The target was protein-L-isoaspartate O-methyltransferase from Candidatus Moranbacteria bacterium.

Target sequence: MMPLVEMLKQNNYLRSEELIVAFDSVSRAEFLPQEFESEADADIPLPIGHGQMEPQPSLVAVMLELLEIKEGQRVLVVGSGSGWVTGLIAYAVGHQGRVVAFERIEELHILGQQNLEKFDFIKSGRAECFLGEGQDGFQDDVPFDRILVLASVETVPVSFRQRLVLSGKMVMPIRNHLCYFEKRSDDDLYKEEFPGFFFVPLILRSF

Starting minibinder: GEEEIVPQPVKKLPKKEVKEGREYLKKNYPKIYEELKKALKAGDEEKAAELDADLIEEVVEDNGNNYALAWKLVAAFFQDQ

All structures and outcomes described here were predicted by computation, and none was measured in an experiment.

The first trial made the binder mutations P7F+Y67M. P7, in the binder's strand, rested against target F199, and Y67, in helix 4, against target F36. The pair was predicted to make the binder more potent than the starting design, and the variant became the parent sequence, the base for further mutations. F7 reached target P201 as well as F199, while M67 kept target F36 and added I44, L46, P47 and F207. Both plausibly buried more nonpolar surface, though neither could be credited alone.

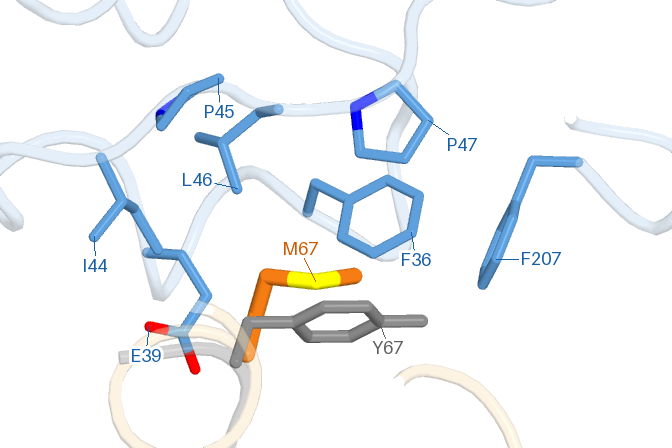
Y67M is shown with the old side chain in gray, the new one in orange, and target residues including F36, I44, L46 and F207 in blue. These views use one predicted model apiece and draw its polar contacts as dashes; some don't hold up in repeat predictions, and the text doesn't count them.

The second trial tested I5L+F7M+Q8A+V74P. In the strand, I5 touched target P201 and I203, F7 touched F199 and P201, and Q8 lay against P45, M53 and L202 while pairing with the V200 backbone. V74, in helix 4, also met target V200. Think of this set as a large predicted downgrade to binding. The variant could not be placed reliably on the target, leaving no contacts to read. Proline lacks a backbone amide hydrogen and may have disrupted helix 4.

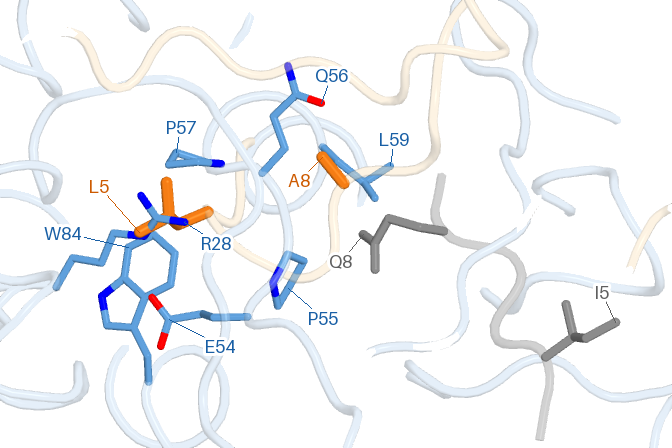
I5L+Q8A is overlaid on the parent pose, with target residues including P55, Q56 and L59.

The third trial combined E3D+V10N. E3, in the opening loop, formed a salt bridge with target R205, and V10, in the strand, met target F198 through both backbone and side chain. The variant was predicted to associate far less readily than the parent sequence. No dependable complex emerged, but asparagine may have been a poor substitute for a beta-branched residue, a shape that favors strands.

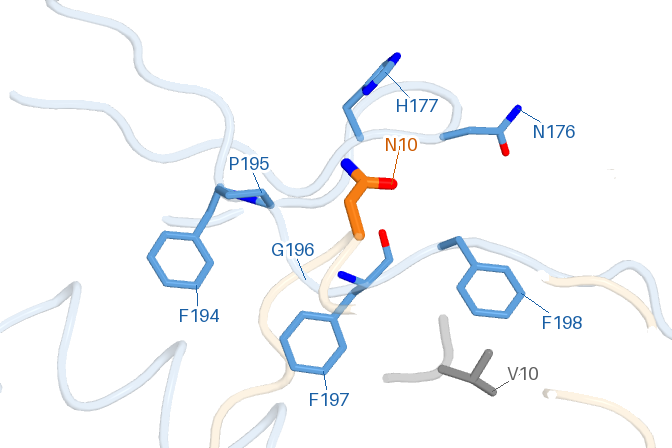
V10N is overlaid on the parent pose near target G196, F197 and F198.

In the fourth trial came G1A+V6A+E45L+E57A. G1 had no lasting contact, and strand residue V6 paired with the backbone of target L202. In helix 3, E45 grazed target P201, while E57 hydrogen-bonded to S206 and leaned on F207. As modelled, the mutations left the binder far less potent than the parent sequence. A6 kept the backbone pairing and positions 1 and 45 gained nothing, but A57 lost touch with the target. Releasing the target's C-terminal tail was one likely cost.

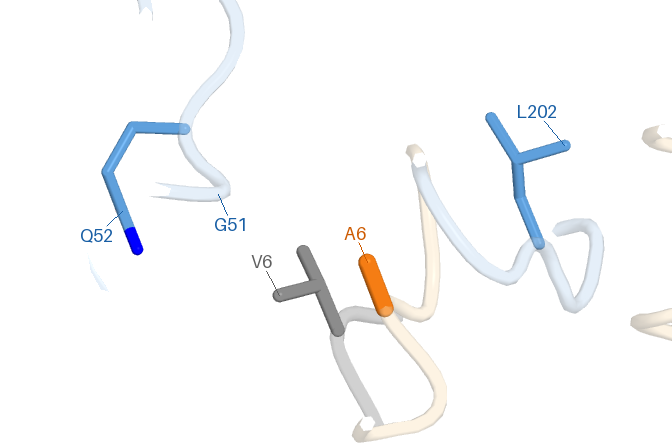
V6A is shown beside target G51, Q52 and L202.

The fifth trial, G1I+V6N, again changed the free first residue and the valine paired with target L202. This one is best read as neutral for predicted binding, and the parent sequence stayed. I1 remained unengaged, and N6 kept the pairing while adding a hydrogen bond to the backbone of target G51. Binder I56 lost target F207. Position 6 seemed to work mainly through its backbone, and a new hydrogen bond often only repays the cost of displacing water.

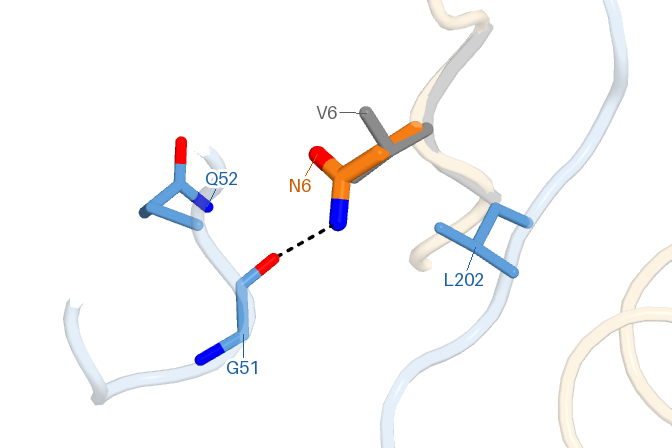
V6N is shown with target G51, Q52 and L202.

The sixth trial introduced E2D+K11L+E50T+D52E. Loop residue E2 had no steady partner. K11, at the strand's end, touched target Y13 and F197 and hydrogen-bonded to Y13 and, through its backbone, Q56. In helix 3, E50 formed a salt bridge with target R205, and D52 touched L202. The variant was expected to bind far less readily than the parent sequence. L11 added packing against target Q56 and S58 but lost the Y13 hydrogen bond. Target R205 lost its bridges to binder positions 3 and 50, gaining one to D54. The polar losses may have outweighed the gains.

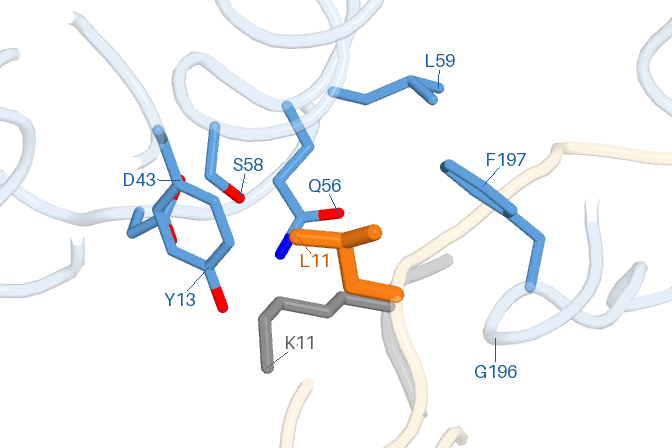
K11L is shown among target Y13, D43, Q56, S58 and F197.

The seventh trial was E4S+I5V+K12L+A49S. In the loops, E4 formed a salt bridge with target R104, and K12 paired with the G196 backbone and touched F198. Binder I5 lay on target P201 and I203, while A49, in helix 3, nestled against P201 through I203 and bonded to the I203 backbone. The mutations were computed to make the binder far less potent than the parent sequence. S4 lost the bridge, but the other three kept their partners, so the contacts explained little. Serine may have been too polar for the snug site at position 49.

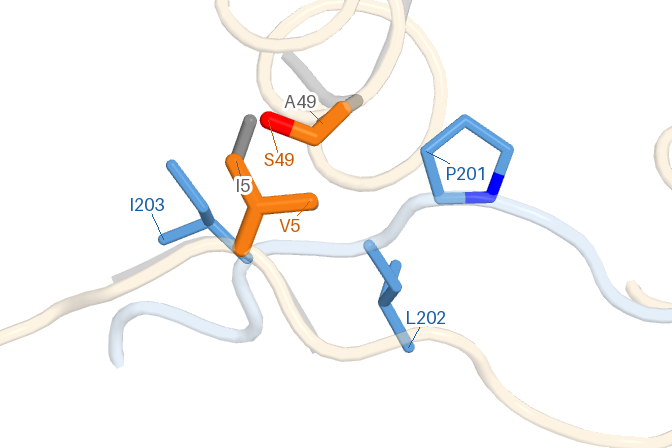
A49S+I5V is shown against target P201, L202 and I203.

The eighth trial, F7I+Q8R, changed strand neighbors: F7 lay on target F199 and P201, and Q8 on P45, M53 and L202. Consider the pair a steep downgrade in predicted binding. No trustworthy bound arrangement was found. A long, charged arginine plausibly fitted badly in that nonpolar patch, although losing the aromatic ring could also have mattered.

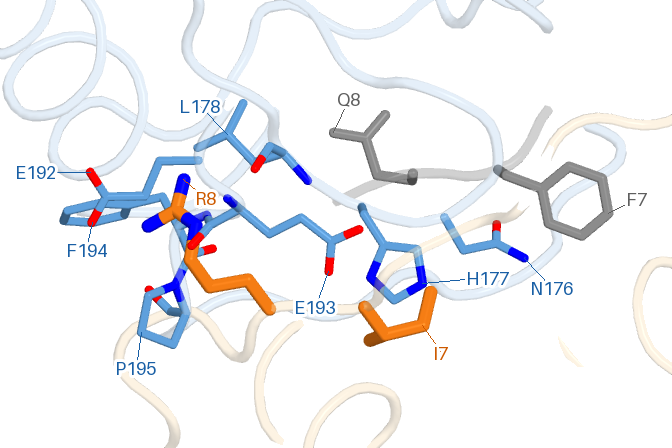
Q8R+F7I is overlaid on the parent pose, with target residues including N176, H177 and F194.

The ninth trial paired K12I+A68P. Loop residue K12 had contacted target G196 and F198, and A68, early in helix 4, had touched I44. The variant was predicted to associate about as readily as the parent sequence, which was retained. I12 preserved the backbone bond and added target F197, while P68 still touched I44. Proline is often tolerated near the start of a helix, which may explain its acceptance here.

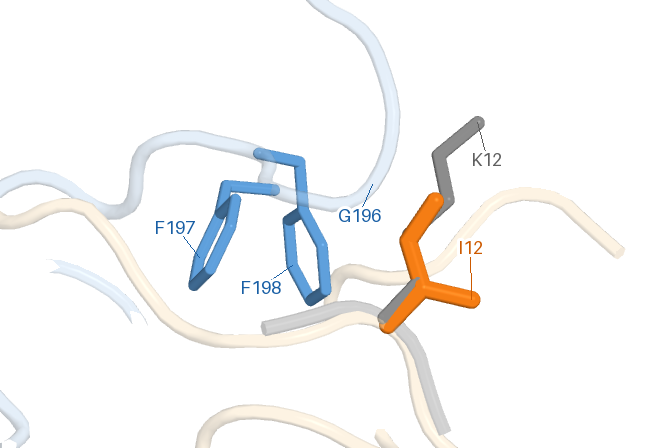
K12I is shown beside target G196, F197 and F198.

The tenth trial applied Q8L+E46D+A49T+N65R. Binder Q8 occupied the target's P45, M53 and L202 patch, and A49 sat against P201 through I203. E46, in helix 3, only brushed target I203, as loop residue N65 did E35 and E39. In the prediction, these mutations rendered the binder far less potent than the parent sequence. L8 lost target L202, T49 lost P201 and the backbone bond to I203, and D46 and R65 held nothing. Binder F7 also left target F199. A bulkier residue at 49 may have pushed helix 3 out of place.

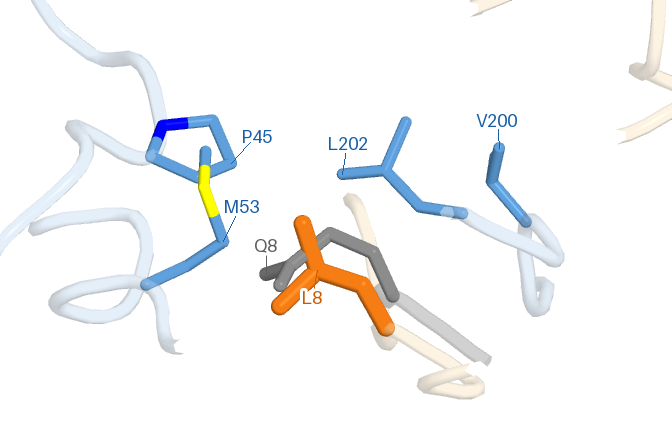
Q8L is shown with target P45, M53, V200 and L202.

The eleventh trial tested E3H+E4W+K11Q+E57R. Binder E3 and E4 had bridged to target R205 and R104, K11 had hydrogen-bonded to Y13, and E57 had held S206 and F207. Think of the combination as a major downgrade to modelled binding. W4 gained target H50, G51, R205 and S206 and a backbone bond to L204. However, both bridges and the Y13 hydrogen bond vanished, R57 disengaged, and binder I5 lost its packing. The tryptophan may have shifted the strand's start, and removing acidic residues probably suited the positive target R205 poorly.

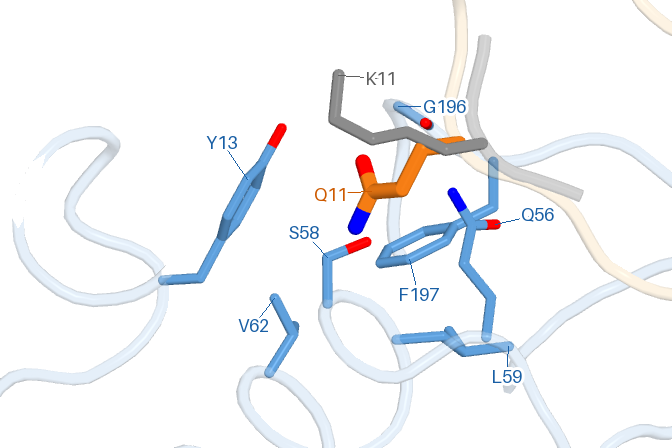
K11Q is shown among target Y13, Q56, S58 and F197.

The twelfth trial made V10A alone, at the strand position that paired with and leaned on target F198. The variant was predicted to associate far less readily than the parent sequence, and it had no convincing placement on the target. Here the loss belonged to a single mutation. Alanine offers the same backbone groups, so valine's packing, its preference for strands, or both probably mattered.

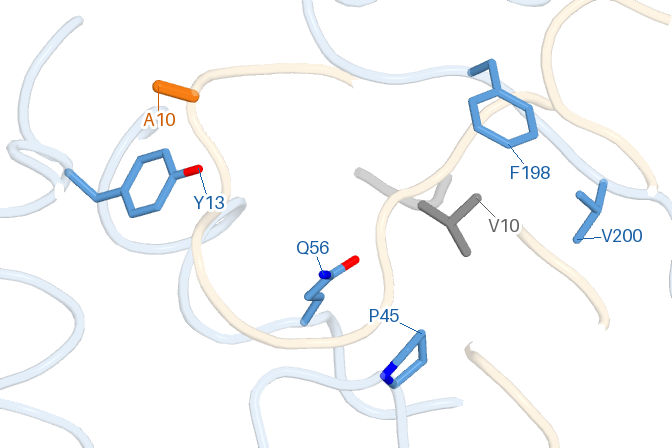
V10A is overlaid on the parent pose near target Q56, F198 and V200.

The thirteenth trial brought I5L+Q8E+K12N+A75D. Binder I5 touched target P201 and I203, Q8 faced the patch around M53, K12 lay on G196 and F198, and A75, in helix 4, skimmed F198. The set was expected to leave the binder far less potent than the parent sequence. The modelled complex was too uncertain to interpret, but acids at positions 8 and 75 would have put charge against nonpolar surface, a plausible penalty.

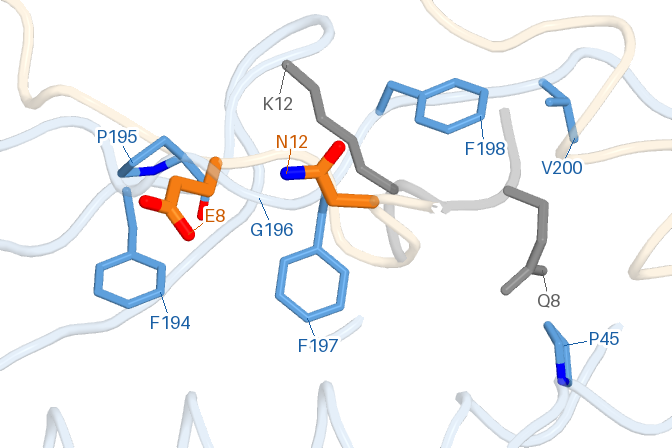
Q8E+K12N is overlaid on the parent pose, with target residues including P45, G196, F198 and V200.

The fourteenth trial made V10T alone, again replacing the valine against target F198. Count it as an upgrade to predicted binding, and the variant became the parent sequence. T10 kept both the backbone bond and the packing, and added a hydrogen bond to target Q56. Threonine is beta-branched like valine, unlike alanine or asparagine, so it probably preserved the needed shape while supplying a useful hydroxyl.

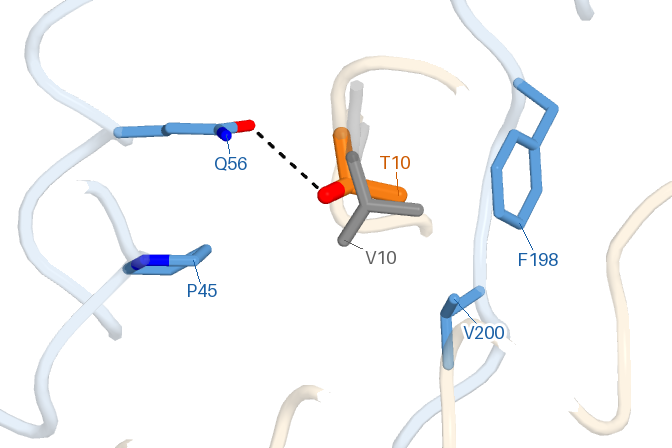
V10T is shown with target P45, Q56, F198 and V200.

The fifteenth trial was I5F+K12V+E46Y+D52I. Binder I5 rested on target P201 and I203, and K12 on G196 and F198, while E46 and D52 in helix 3 made only glancing contact with the target's strand. The variant was computed to associate less readily than the parent sequence and was dropped. V12 added target F197, Y46 engaged I203 and R205, and I52 met P201 and L202. Yet F5 lost target P201, and binder A49 lost its backbone bond to I203. The added bulk may have pried that close approach apart.

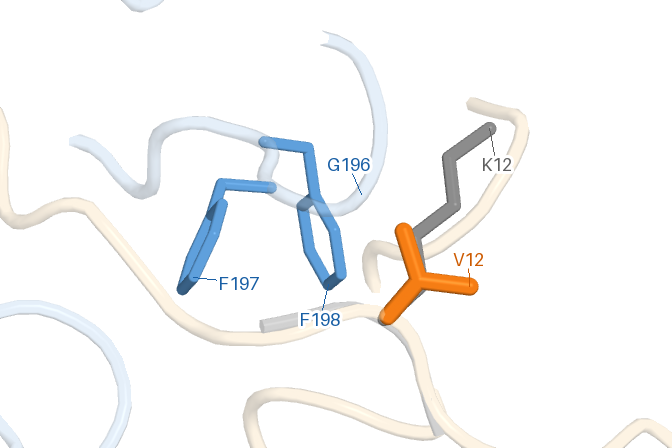
K12V is shown beside target G196, F197 and F198.

The sixteenth trial combined I5L+Q8V+T10V+A49G. Binder I5 touched target P201 and I203, Q8 met P45, M53 and L202, T10 bonded to Q56 and F198, and A49 pressed against P201 through I203. The mutations were predicted to make the binder more potent than the parent sequence and were carried forward. L5 kept its partners, V8 retained target P45 and L202, and V10 traded the Q56 bond for packing on V200. G49 kept only its backbone bond to target I203. Binder E4 now paired with the backbone of target L204, and V6 lay against L202 and L204. A strand-favoring valine and a smaller residue at 49 may have allowed longer pairing, but no mutation was isolated, and the return to V10 need not itself have helped.

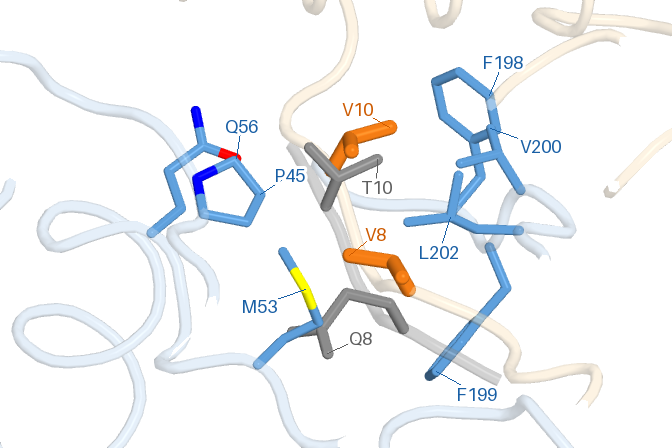
Q8V+T10V is shown with target residues including P45, Q56, F198, V200 and L202.

That variant was the best overall. It carried I5L+P7F+Q8V+A49G+Y67M relative to the start, with far better predicted binding and a confidently modelled interface.

Final sequence: GEEELVFVPVKKLPKKEVKEGREYLKKNYPKIYEELKKALKAGDEEKAGELDADLIEEVVEDNGNNMALAWKLVAAFFQDQ

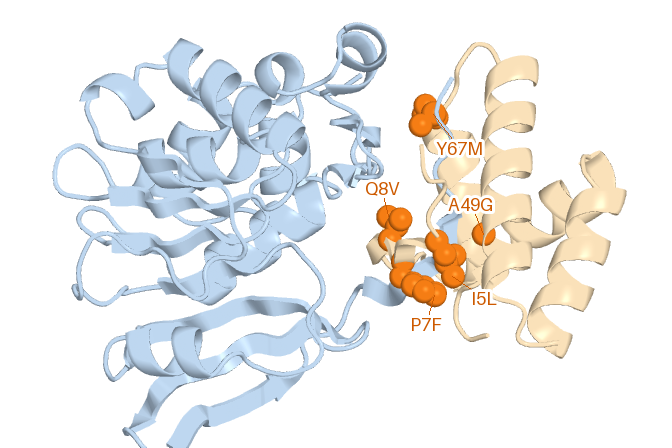
The whole final complex is shown with the target in pale blue, the binder in pale orange, and side chains that differ from the start as orange spheres.

Above all, the predictions favored a binder strand paired along target G196 to L204, through the backbones of binder positions 4, 6, 8, 10 and 12. Position 10 had the clearest need, a beta-branched valine or threonine. Evidence from combined mutations pointed to leucine or isoleucine at 5, phenylalanine at 7 over target F199 and P201, a compact, uncharged valine at 8, and glycine or alanine at 49 beside target I203. Positions 6 and 12 tolerated some side-chain change.

Around that strand, the favored designs kept K11 near target Y13 and D43, and acidic helix 3 residues, including E57, near target R205 and the tail. They carried methionine at 67, though its contacts varied, while nonpolar W71, V74 and F78 covered target I44, P45, M53 and V200 to L202 in the final complex. The predictions argued against alanine at 10 and, less directly, against charge at 8 or 75, larger residues at 49, proline in the middle of helix 4, and extra side-chain contacts gained at the expense of backbone hydrogen bonds.